# Side-chain recognition between a minibinder and a halobacterial TIGR00266 family protein

A tryptophan on a short helix is the most distinctive residue of this site on the target, a TIGR00266 family protein from Halobacteria. The site also includes strands bearing aromatic and acidic side chains, and a stretch rich in methionine and leucine. The binder has 64 residues and presents two helices. All structures and outcomes described here are computed, not measured.

Target sequence: MDYEYENKPAYTTVNATLDNGESVTLEGGALIAHSENIDMETHSSAGGMLGSIKKSMLADEETFRNTFTATANDQYVKFAQNQPGDMTAIDLNAETYYVQSGSYVANGEGVETDTASGGMSSWLGGKGLFFLEASGSGTLFVGSYGGIIQTELDRGEKITVDTGHSVAWHADVDFSTHRVGGLKSTLLGGEGFVMTFEGPGTVYLQTRDYSSFIADIASNIDTD

Starting binder sequence: GEAERERLRARERQLKLERLHVIEDFDAVMARIGGDSEEANKDFKRKFKAYAAQIAEVRRRLAQ

The predicted pose of the binder on its target:
Amino acid sequence: MDYEYENKPAYTTVNATLDNGESVTLEGGALIAHSENIDMETHSSAGGMLGSIKKSMLADEETFRNTFTATANDQYVKFAQNQPGDMTAIDLNAETYYVQSGSYVANGEGVETDTASGGMSSWLGGKGLFFLEASGSGTLFVGSYGGIIQTELDRGEKITVDTGHSVAWHADVDFSTHRVGGLKSTLLGGEGFVMTFEGPGTVYLQTRDYSSFIADIASNIDTD
Amino acid sequence: GEAERERLRARERQLKLERLHVIEDFDAVMARIGGDSEEANKDFKRKFKAYAAQIAEVRRRLAQ
Repeated sequence: MDYEYENKPAYTTVNATLDNGESVTLEGGALIAHSENIDMETHSSAGGMLGSIKKSMLADEETFRNTFTATANDQYVKFAQNQPGDMTAIDLNAETYYVQSGSYVANGEGVETDTASGGMSSWLGGKGLFFLEASGSGTLFVGSYGGIIQTELDRGEKITVDTGHSVAWHADVDFSTHRVGGLKSTLLGGEGFVMTFEGPGTVYLQTRDYSSFIADIASNIDTD
Repeated sequence: GEAERERLRARERQLKLERLHVIEDFDAVMARIGGDSEEANKDFKRKFKAYAAQIAEVRRRLAQ
């Protein structure tokens, strides 16, 4: 599978080129367009054995993914995430990344995602510890609300980020979650949660928090 | 052989499930206390990292 970015860095799309028998898997709603000789198959994330065991952790989340398989050479699939923002490829070479559930967009062959990962915690408002594991060898596409910040952490180097600004991190990066309480929090405007990452490894962040944006809109709609 | 690869895949699935239980347990503790706990975070990081290392080892063997 070959790919190219279009409209980068803002409102980024990916144009994937597939030869016969090659495939790309997209989250639901990510498809923009595909060429004529493409077969599509839809998969539900909610139906597995692990999914039934973890339903209490998955709270109102059901995800659907579509796998597009070329039936001839020189076929294409164009996709973008459901939010206004950027998208970047992470090339896995027998590697593992953890991905915030809202930040997964697509993967090529050779990448497996743990669709049963990421229970939603009522304590974290569904933001903190809900994440996917992506592993294997191949291309993983992650997206952002707003821009993407890629940070390389040295051994022992720590950063603390608002949980809603996390996108993905390499599995070698240690992480923890903390409550930021009280009126003194300037990052969250009150009670909220942050993640602390410690290197070595790569961390991807986003410049905006979609949940905070939606909450702000919701609070203003009910004015009359 | 194929039998060994299937045993490794089954072990990987089991380790992933146990690691997910670490997340569930941490979430339950944090929900119960309603706040931050240095001890809970330290315990979570230790257990999560231990399972992540075992999963990585199984994957390295599968890649052979």

Each trial edits the best design so far, and edits are carried forward only where stated.

1. L20W/F48M is predicted to be damaging. In the starting binder, Leu20 on helix 1 rests against target Lys54 and Ser117, while Phe48 on helix 2 meets target Tyr98, Phe131 and Phe175. The variant cannot be placed reliably. Tryptophan may be too bulky for the first site, and flexible methionine may fill the aromatic cluster less well than a ring.

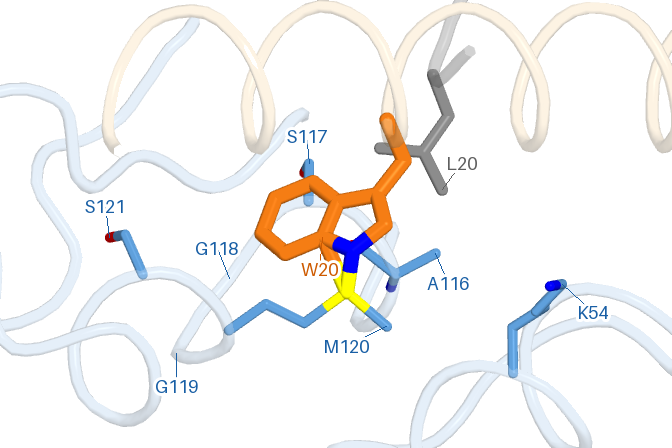
L20W, with the old side chain in gray, the new one in orange and target residues, including Lys54 and Ser117, in blue. Only one of the repeated predictions is pictured each time, with dashes for its possible hydrogen bonds; the text counts only contacts that most of the models share.

2. With E24D/F44I, predicted affinity falls. Binder Glu24 originally lies against target Met57, and binder Phe44 against target Phe175. The new contacts are uncertain, but both edits shorten a side chain, so either could leave its partner out of reach.

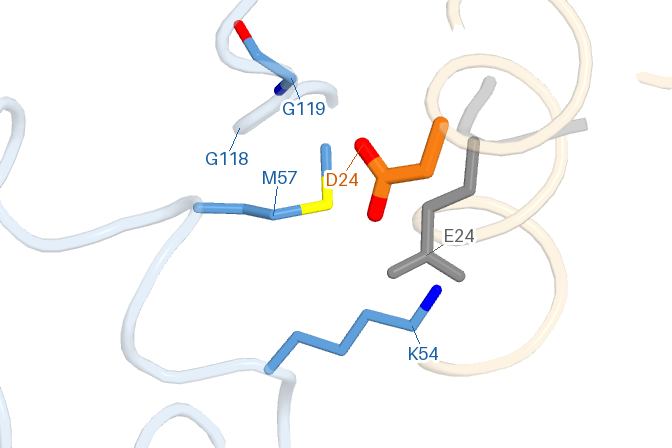
E24D beside target Lys54 and Met57.

3. G35S/F44Y is expected to give a weaker binder. Gly35, in the binder's loop, only grazes target Arg179, while binder Phe44 meets target Phe175. No dependable model of the complex emerges. Serine may restrict the loop, or the tyrosine hydroxyl may be buried without a partner.

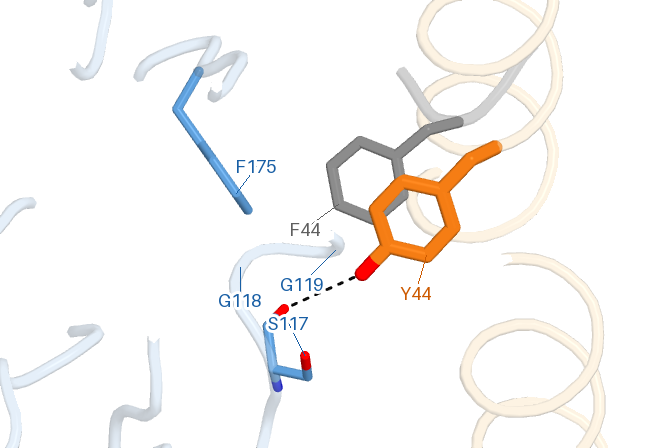
F44Y with target Phe175 and Ser117 to Gly119.

4. I23L/E24L/M30F is inferior by the score. The original helix 1 residues touch target Leu129, Met57 and Trp123, respectively, and the variant's position is unresolved. All three replacements are hydrophobic, which suggests that nonpolar character alone is not enough and shape also matters.

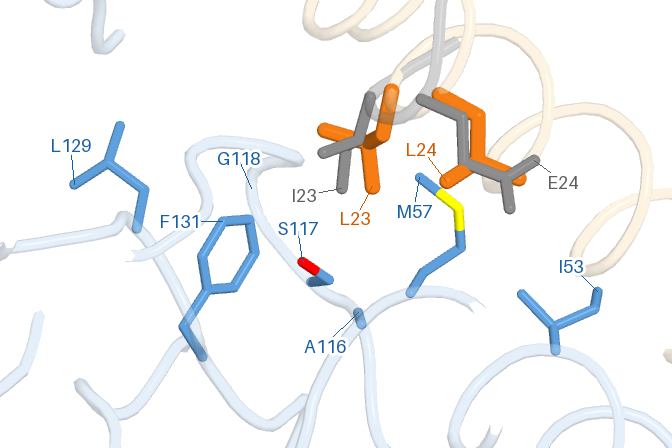
I23L/E24L near target Met57, Leu129 and Phe131.

5. K45M/R59K is predicted to be advantageous, and both edits are carried forward. On helix 2, Lys45 lay against target Phe175 and Ser176, whereas Met45 meets Asp174 and Phe175. Binder Lys59 preserves the salt bridge to target Glu133 and adds a hydrogen bond to Ser135. Binder Ile23, Phe26 and Asp27 also gain contact with target Met120, as Ile23 leaves Leu129. Methionine plausibly suits the aromatic neighbour, but either edit could supply the benefit.

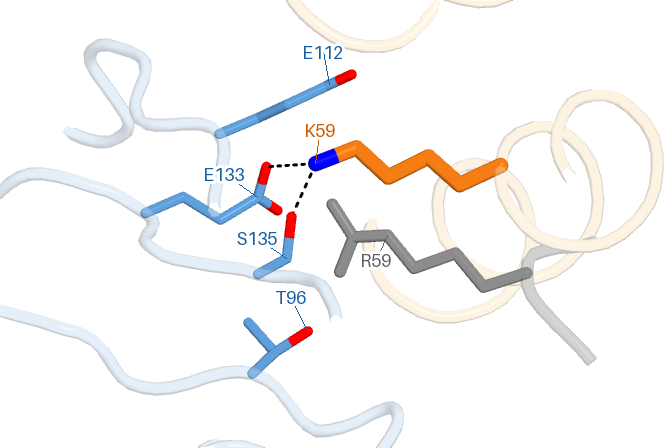
R59K with target Glu112, Glu133 and Ser135.

6. Predicted affinity rises sharply with I23R/E38D, which becomes the best design so far. Binder Ile23 sat against target Ser117 and Met120; Arg23 instead lies along Leu129 and hydrogen-bonds to Thr177. Binder Asp38 just brushes target His178, where glutamate had no lasting contact. Arginine's nonpolar stem and polar tip offer a likely explanation, although the edits are not tested separately.

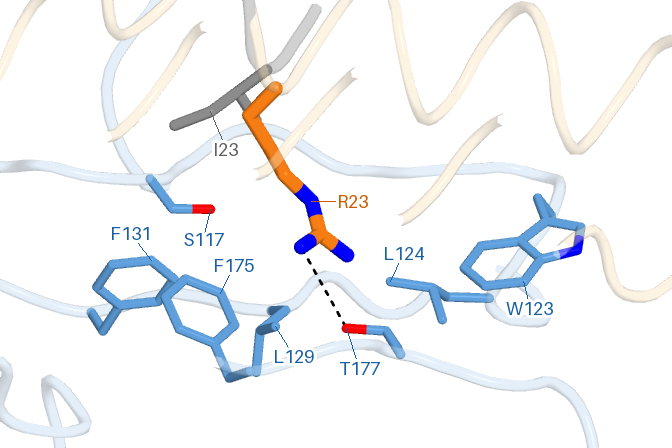
I23R among target Ser117, Leu129 and Thr177.

7. The E24I/I55N variant is predicted to bind much more weakly. Binder Glu24 and Ile55 make only glancing contact with target Met57 and Glu133, and the variant has no reliable placement, so contacts do not explain the loss. Asparagine is a poor helix former and might destabilize helix 2.

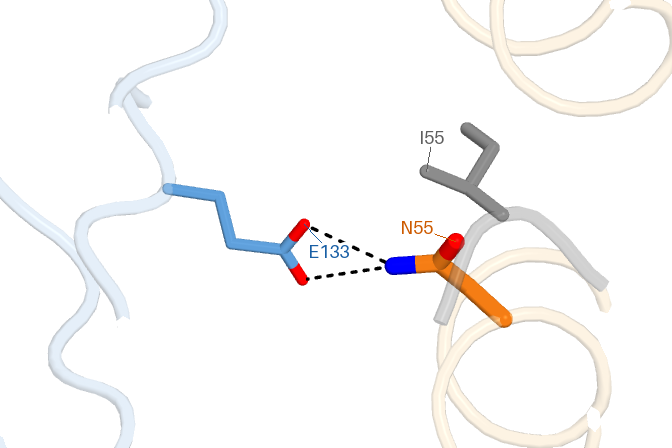
I55N beside target Glu133.

8. H21M/K49A is predicted to be severely damaging. Before the edits, binder His21 leans on target Met57, and binder Lys49 forms a salt bridge with target Asp174. The new arrangement is uncertain, but alanine cannot keep that charge pair, which may help secure helix 2.

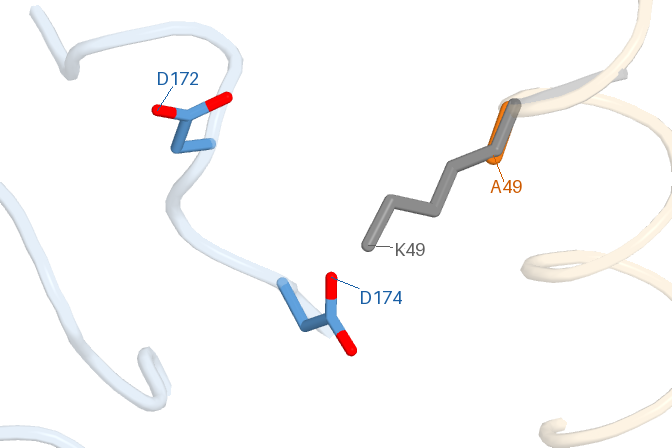
K49A, overlaid on the earlier design's pose, with target Asp172 and Asp174.

9. K16D/D36F is far inferior by the score. Binder Lys16 lay across target Met49 and Leu50 and paired with Asp114; Asp16 keeps Leu50 but brings negative charge close to Asp114 and Glu133. In the binder's loop, Phe36 exchanges a hydrogen bond to target His178 for contact with Trp123, Arg179 and Phe193, and the binder shifts. Repulsion and lost polar bonds probably outweigh the added packing.

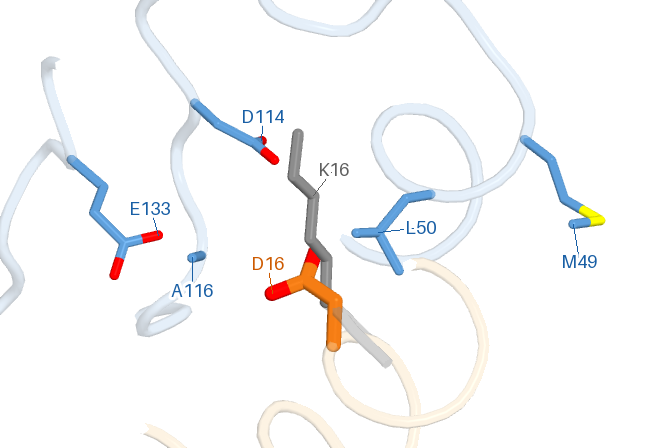
K16D near target Leu50, Asp114 and Glu133.

10. K16N/L20K/F48Y is expected to give a much weaker binder. Asparagine removes the charge that binder Lys16 offers target Asp114. Lysine introduces a charge where binder Leu20 covers the target strand from Thr115 to Ser117, and tyrosine adds a hydroxyl where binder Phe48 enters the aromatic cluster. Each is a plausible cost, though no trustworthy structure distinguishes them.

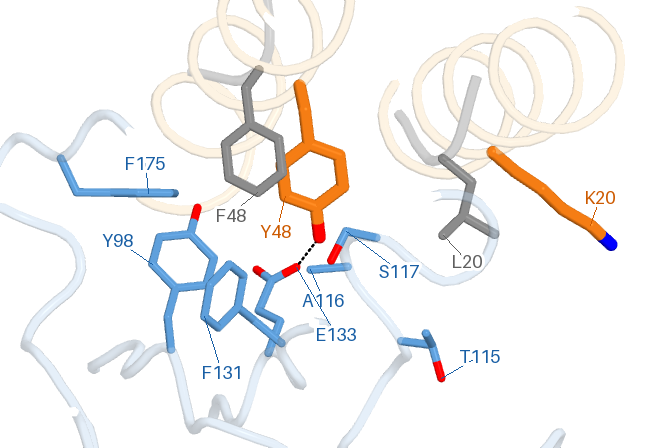
F48Y/L20K with target Tyr98, Phe131, Phe175 and Thr115 to Ser117.

11. With E12R/M30L, predicted affinity falls steeply. Binder Glu12 touches target Met49 and sits near the like-charged Glu112, so arginine looks electrostatically reasonable. Binder Met30, however, rests on target Trp123, and branched leucine may follow that ring less closely. The variant's binding geometry is unresolved, leaving the cause open.

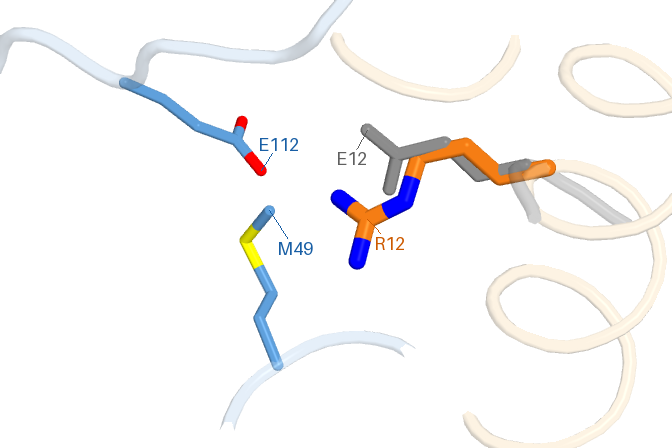
E12R beside target Met49 and Glu112.

12. R19M/E24D/F48N is predicted to be strongly damaging. Binder Arg19 had touched target Ala116 and formed a salt bridge with Glu133, which methionine cannot reproduce. Asparagine takes binder Phe48's ring from the aromatic cluster. The new contacts are unknown, but these losses seem more serious than shortening binder Glu24, which hardly reaches target Met57.

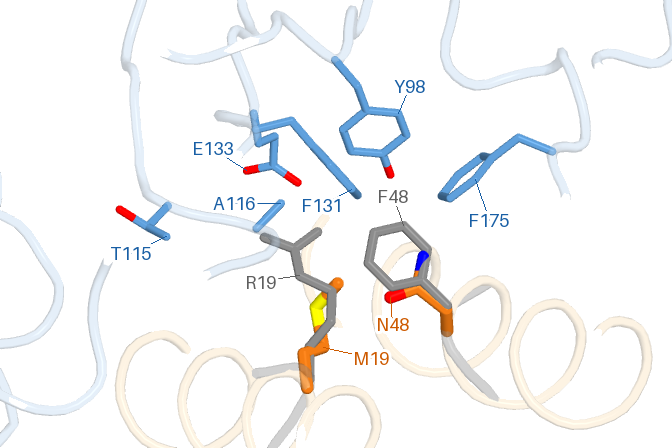
F48N/R19M, overlaid on the earlier design's pose, with target Tyr98, Phe131, Glu133 and Phe175.

13. The R13L/R23V/E24Q variant is predicted to bind more tightly, and all three edits are carried forward. Binder Leu13 retains contact with target Met49, and binder Gln24 settles more fully against target Met57. Binder Val23 gives up target Leu129 and the Thr177 hydrogen bond for Ser117 and Met120. Binder Phe26 and Asp27 regain Met120 too, although Phe48 loses target Phe175. Better seating of helix 1 may account for the net gain.

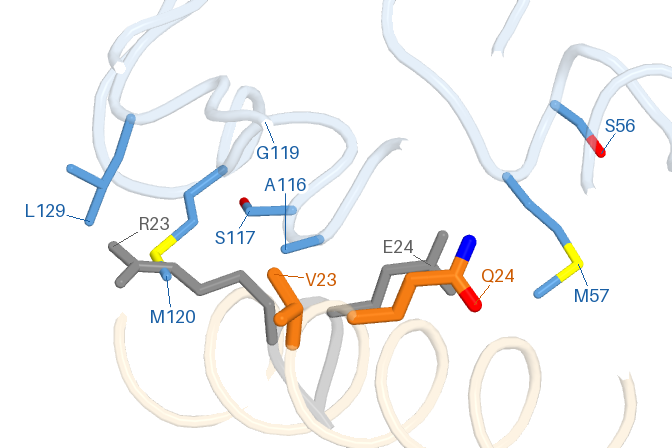
R23V/E24Q with target Met57, Ser117, Met120 and Leu129.

14. R19K/L20K/D27N is far inferior by the score. Binder Lys19 still pairs with target Glu133, but Lys20 loses leucine's contacts with target Leu50 and Leu58 while bonding to the Thr115 backbone. Binder Asp27 had hydrogen-bonded to the backbone of target Ser121, Ser122 and Trp123; Asn27 turns to the Leu129 backbone as the binder shifts. Aspartate suits the exposed amide groups at the start of a helix, so losing this cap may be costly.

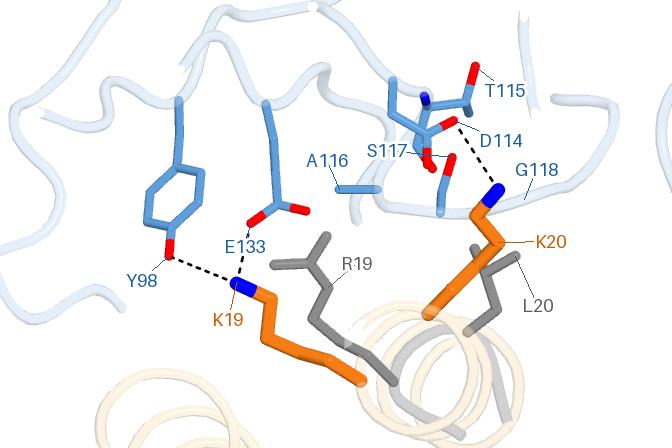
L20K/R19K near target Thr115, Ser117 and Glu133.

15. Predicted affinity falls sharply with V29Q/M45K. Binder position 29 has no lasting target contact with either side chain. Restoring Lys45 trades contact with target Asp174 for Ser176 and keeps Phe175, which binder Phe48 also regains. These modest changes hardly explain the loss. A preference for Met45 would agree with trial 5, but Gln29 could instead disturb the binder's own packing.

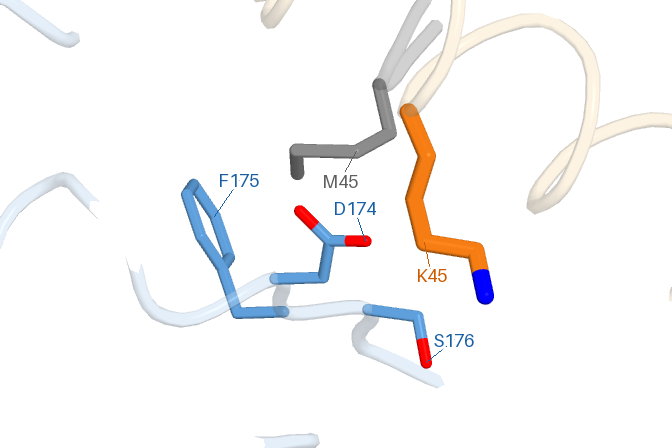
M45K with target Asp174, Phe175 and Ser176.

16. R19L/D27E is expected to give a far weaker binder. Leucine cannot continue binder Arg19's salt bridge to target Glu133. Glutamate keeps the charge of binder Asp27, but its extra methylene may misalign the hydrogen bonds to the target backbone from Ser121 to Trp123. Without a reliable model of the variant, both explanations remain tentative.

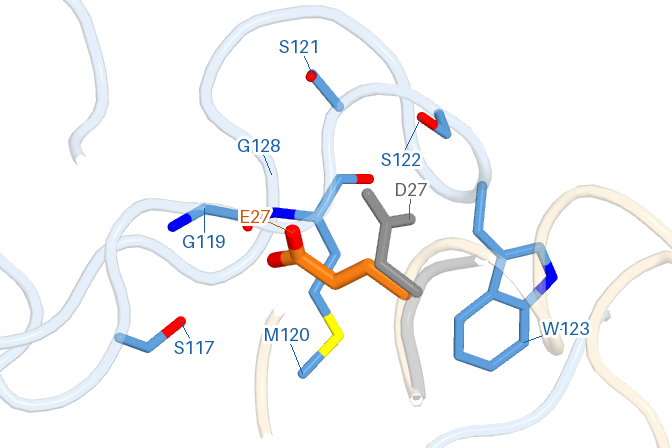
D27E, overlaid on the earlier design's pose, with target Met120 to Trp123.

17. L17Y/M30I/G34D is predicted to be highly damaging. Binder Leu17 contacted target Leu50 and Ile53, whereas Tyr17 meets Ile53 and Met57. Binder Ile30 stays on target Trp123, and Asp34 loses glycine's faint contact with target Arg179. Binder Val23, Phe26 and Asp27 all leave target Met120, suggesting that added bulk, branching or a stiffer loop alters how helix 1 sits.

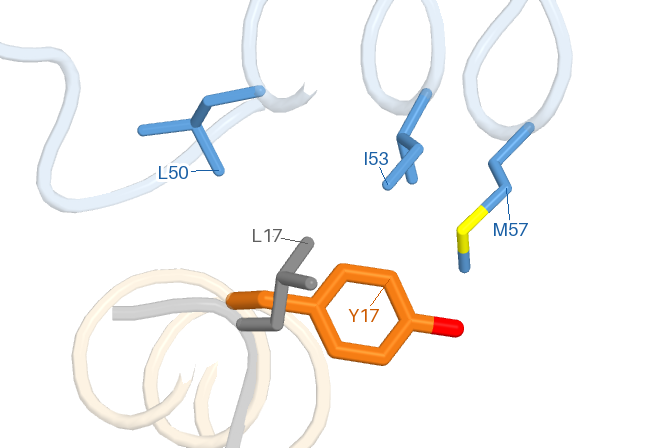
L17Y among target Leu50, Ile53 and Met57.

The overall best design comes from trial 13. It carries R13L/I23V/E24Q/E38D/K45M/R59K relative to the start, has a confidently modelled interface and is predicted to bind much more tightly.

Final binder sequence: GEAERERLRARELQLKLERLHVVQDFDAVMARIGGDSDEANKDFMRKFKAYAAQIAEVKRRLAQ

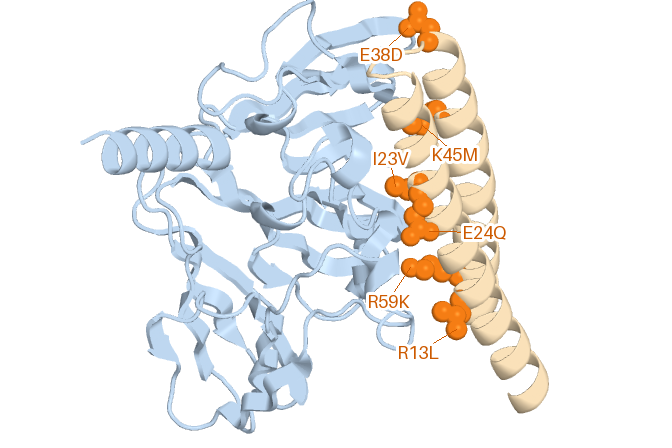
The whole final complex, with the target in pale blue, the binder in pale orange and side chains that differ from the start as orange spheres.

Because the edits come in groups, preferences at single positions are inferences. On binder helix 1, the predictions favor leucines at 13, 17 and 20 against the target's hydrophobic stretch around Leu50, with Gln24 beside target Met57. Binder Val23, Phe26 and Met30 cover target Met120 and Trp123, although position 23 also accommodates arginine. On helix 2, they favor nonpolar Phe44, Met45 and Phe48 against the target's aromatic cluster.

The favored polar anchors are binder Asp27, capping the target helix that bears Trp123, and positive side chains at binder positions 16, 19, 49 and 59, facing target Asp114, Glu133, Asp174 and Glu112. The predictions argue against removing or reversing these charges, altering Asp27, placing a bulky or charged residue at position 20, and replacing the phenylalanines at 44 and 48.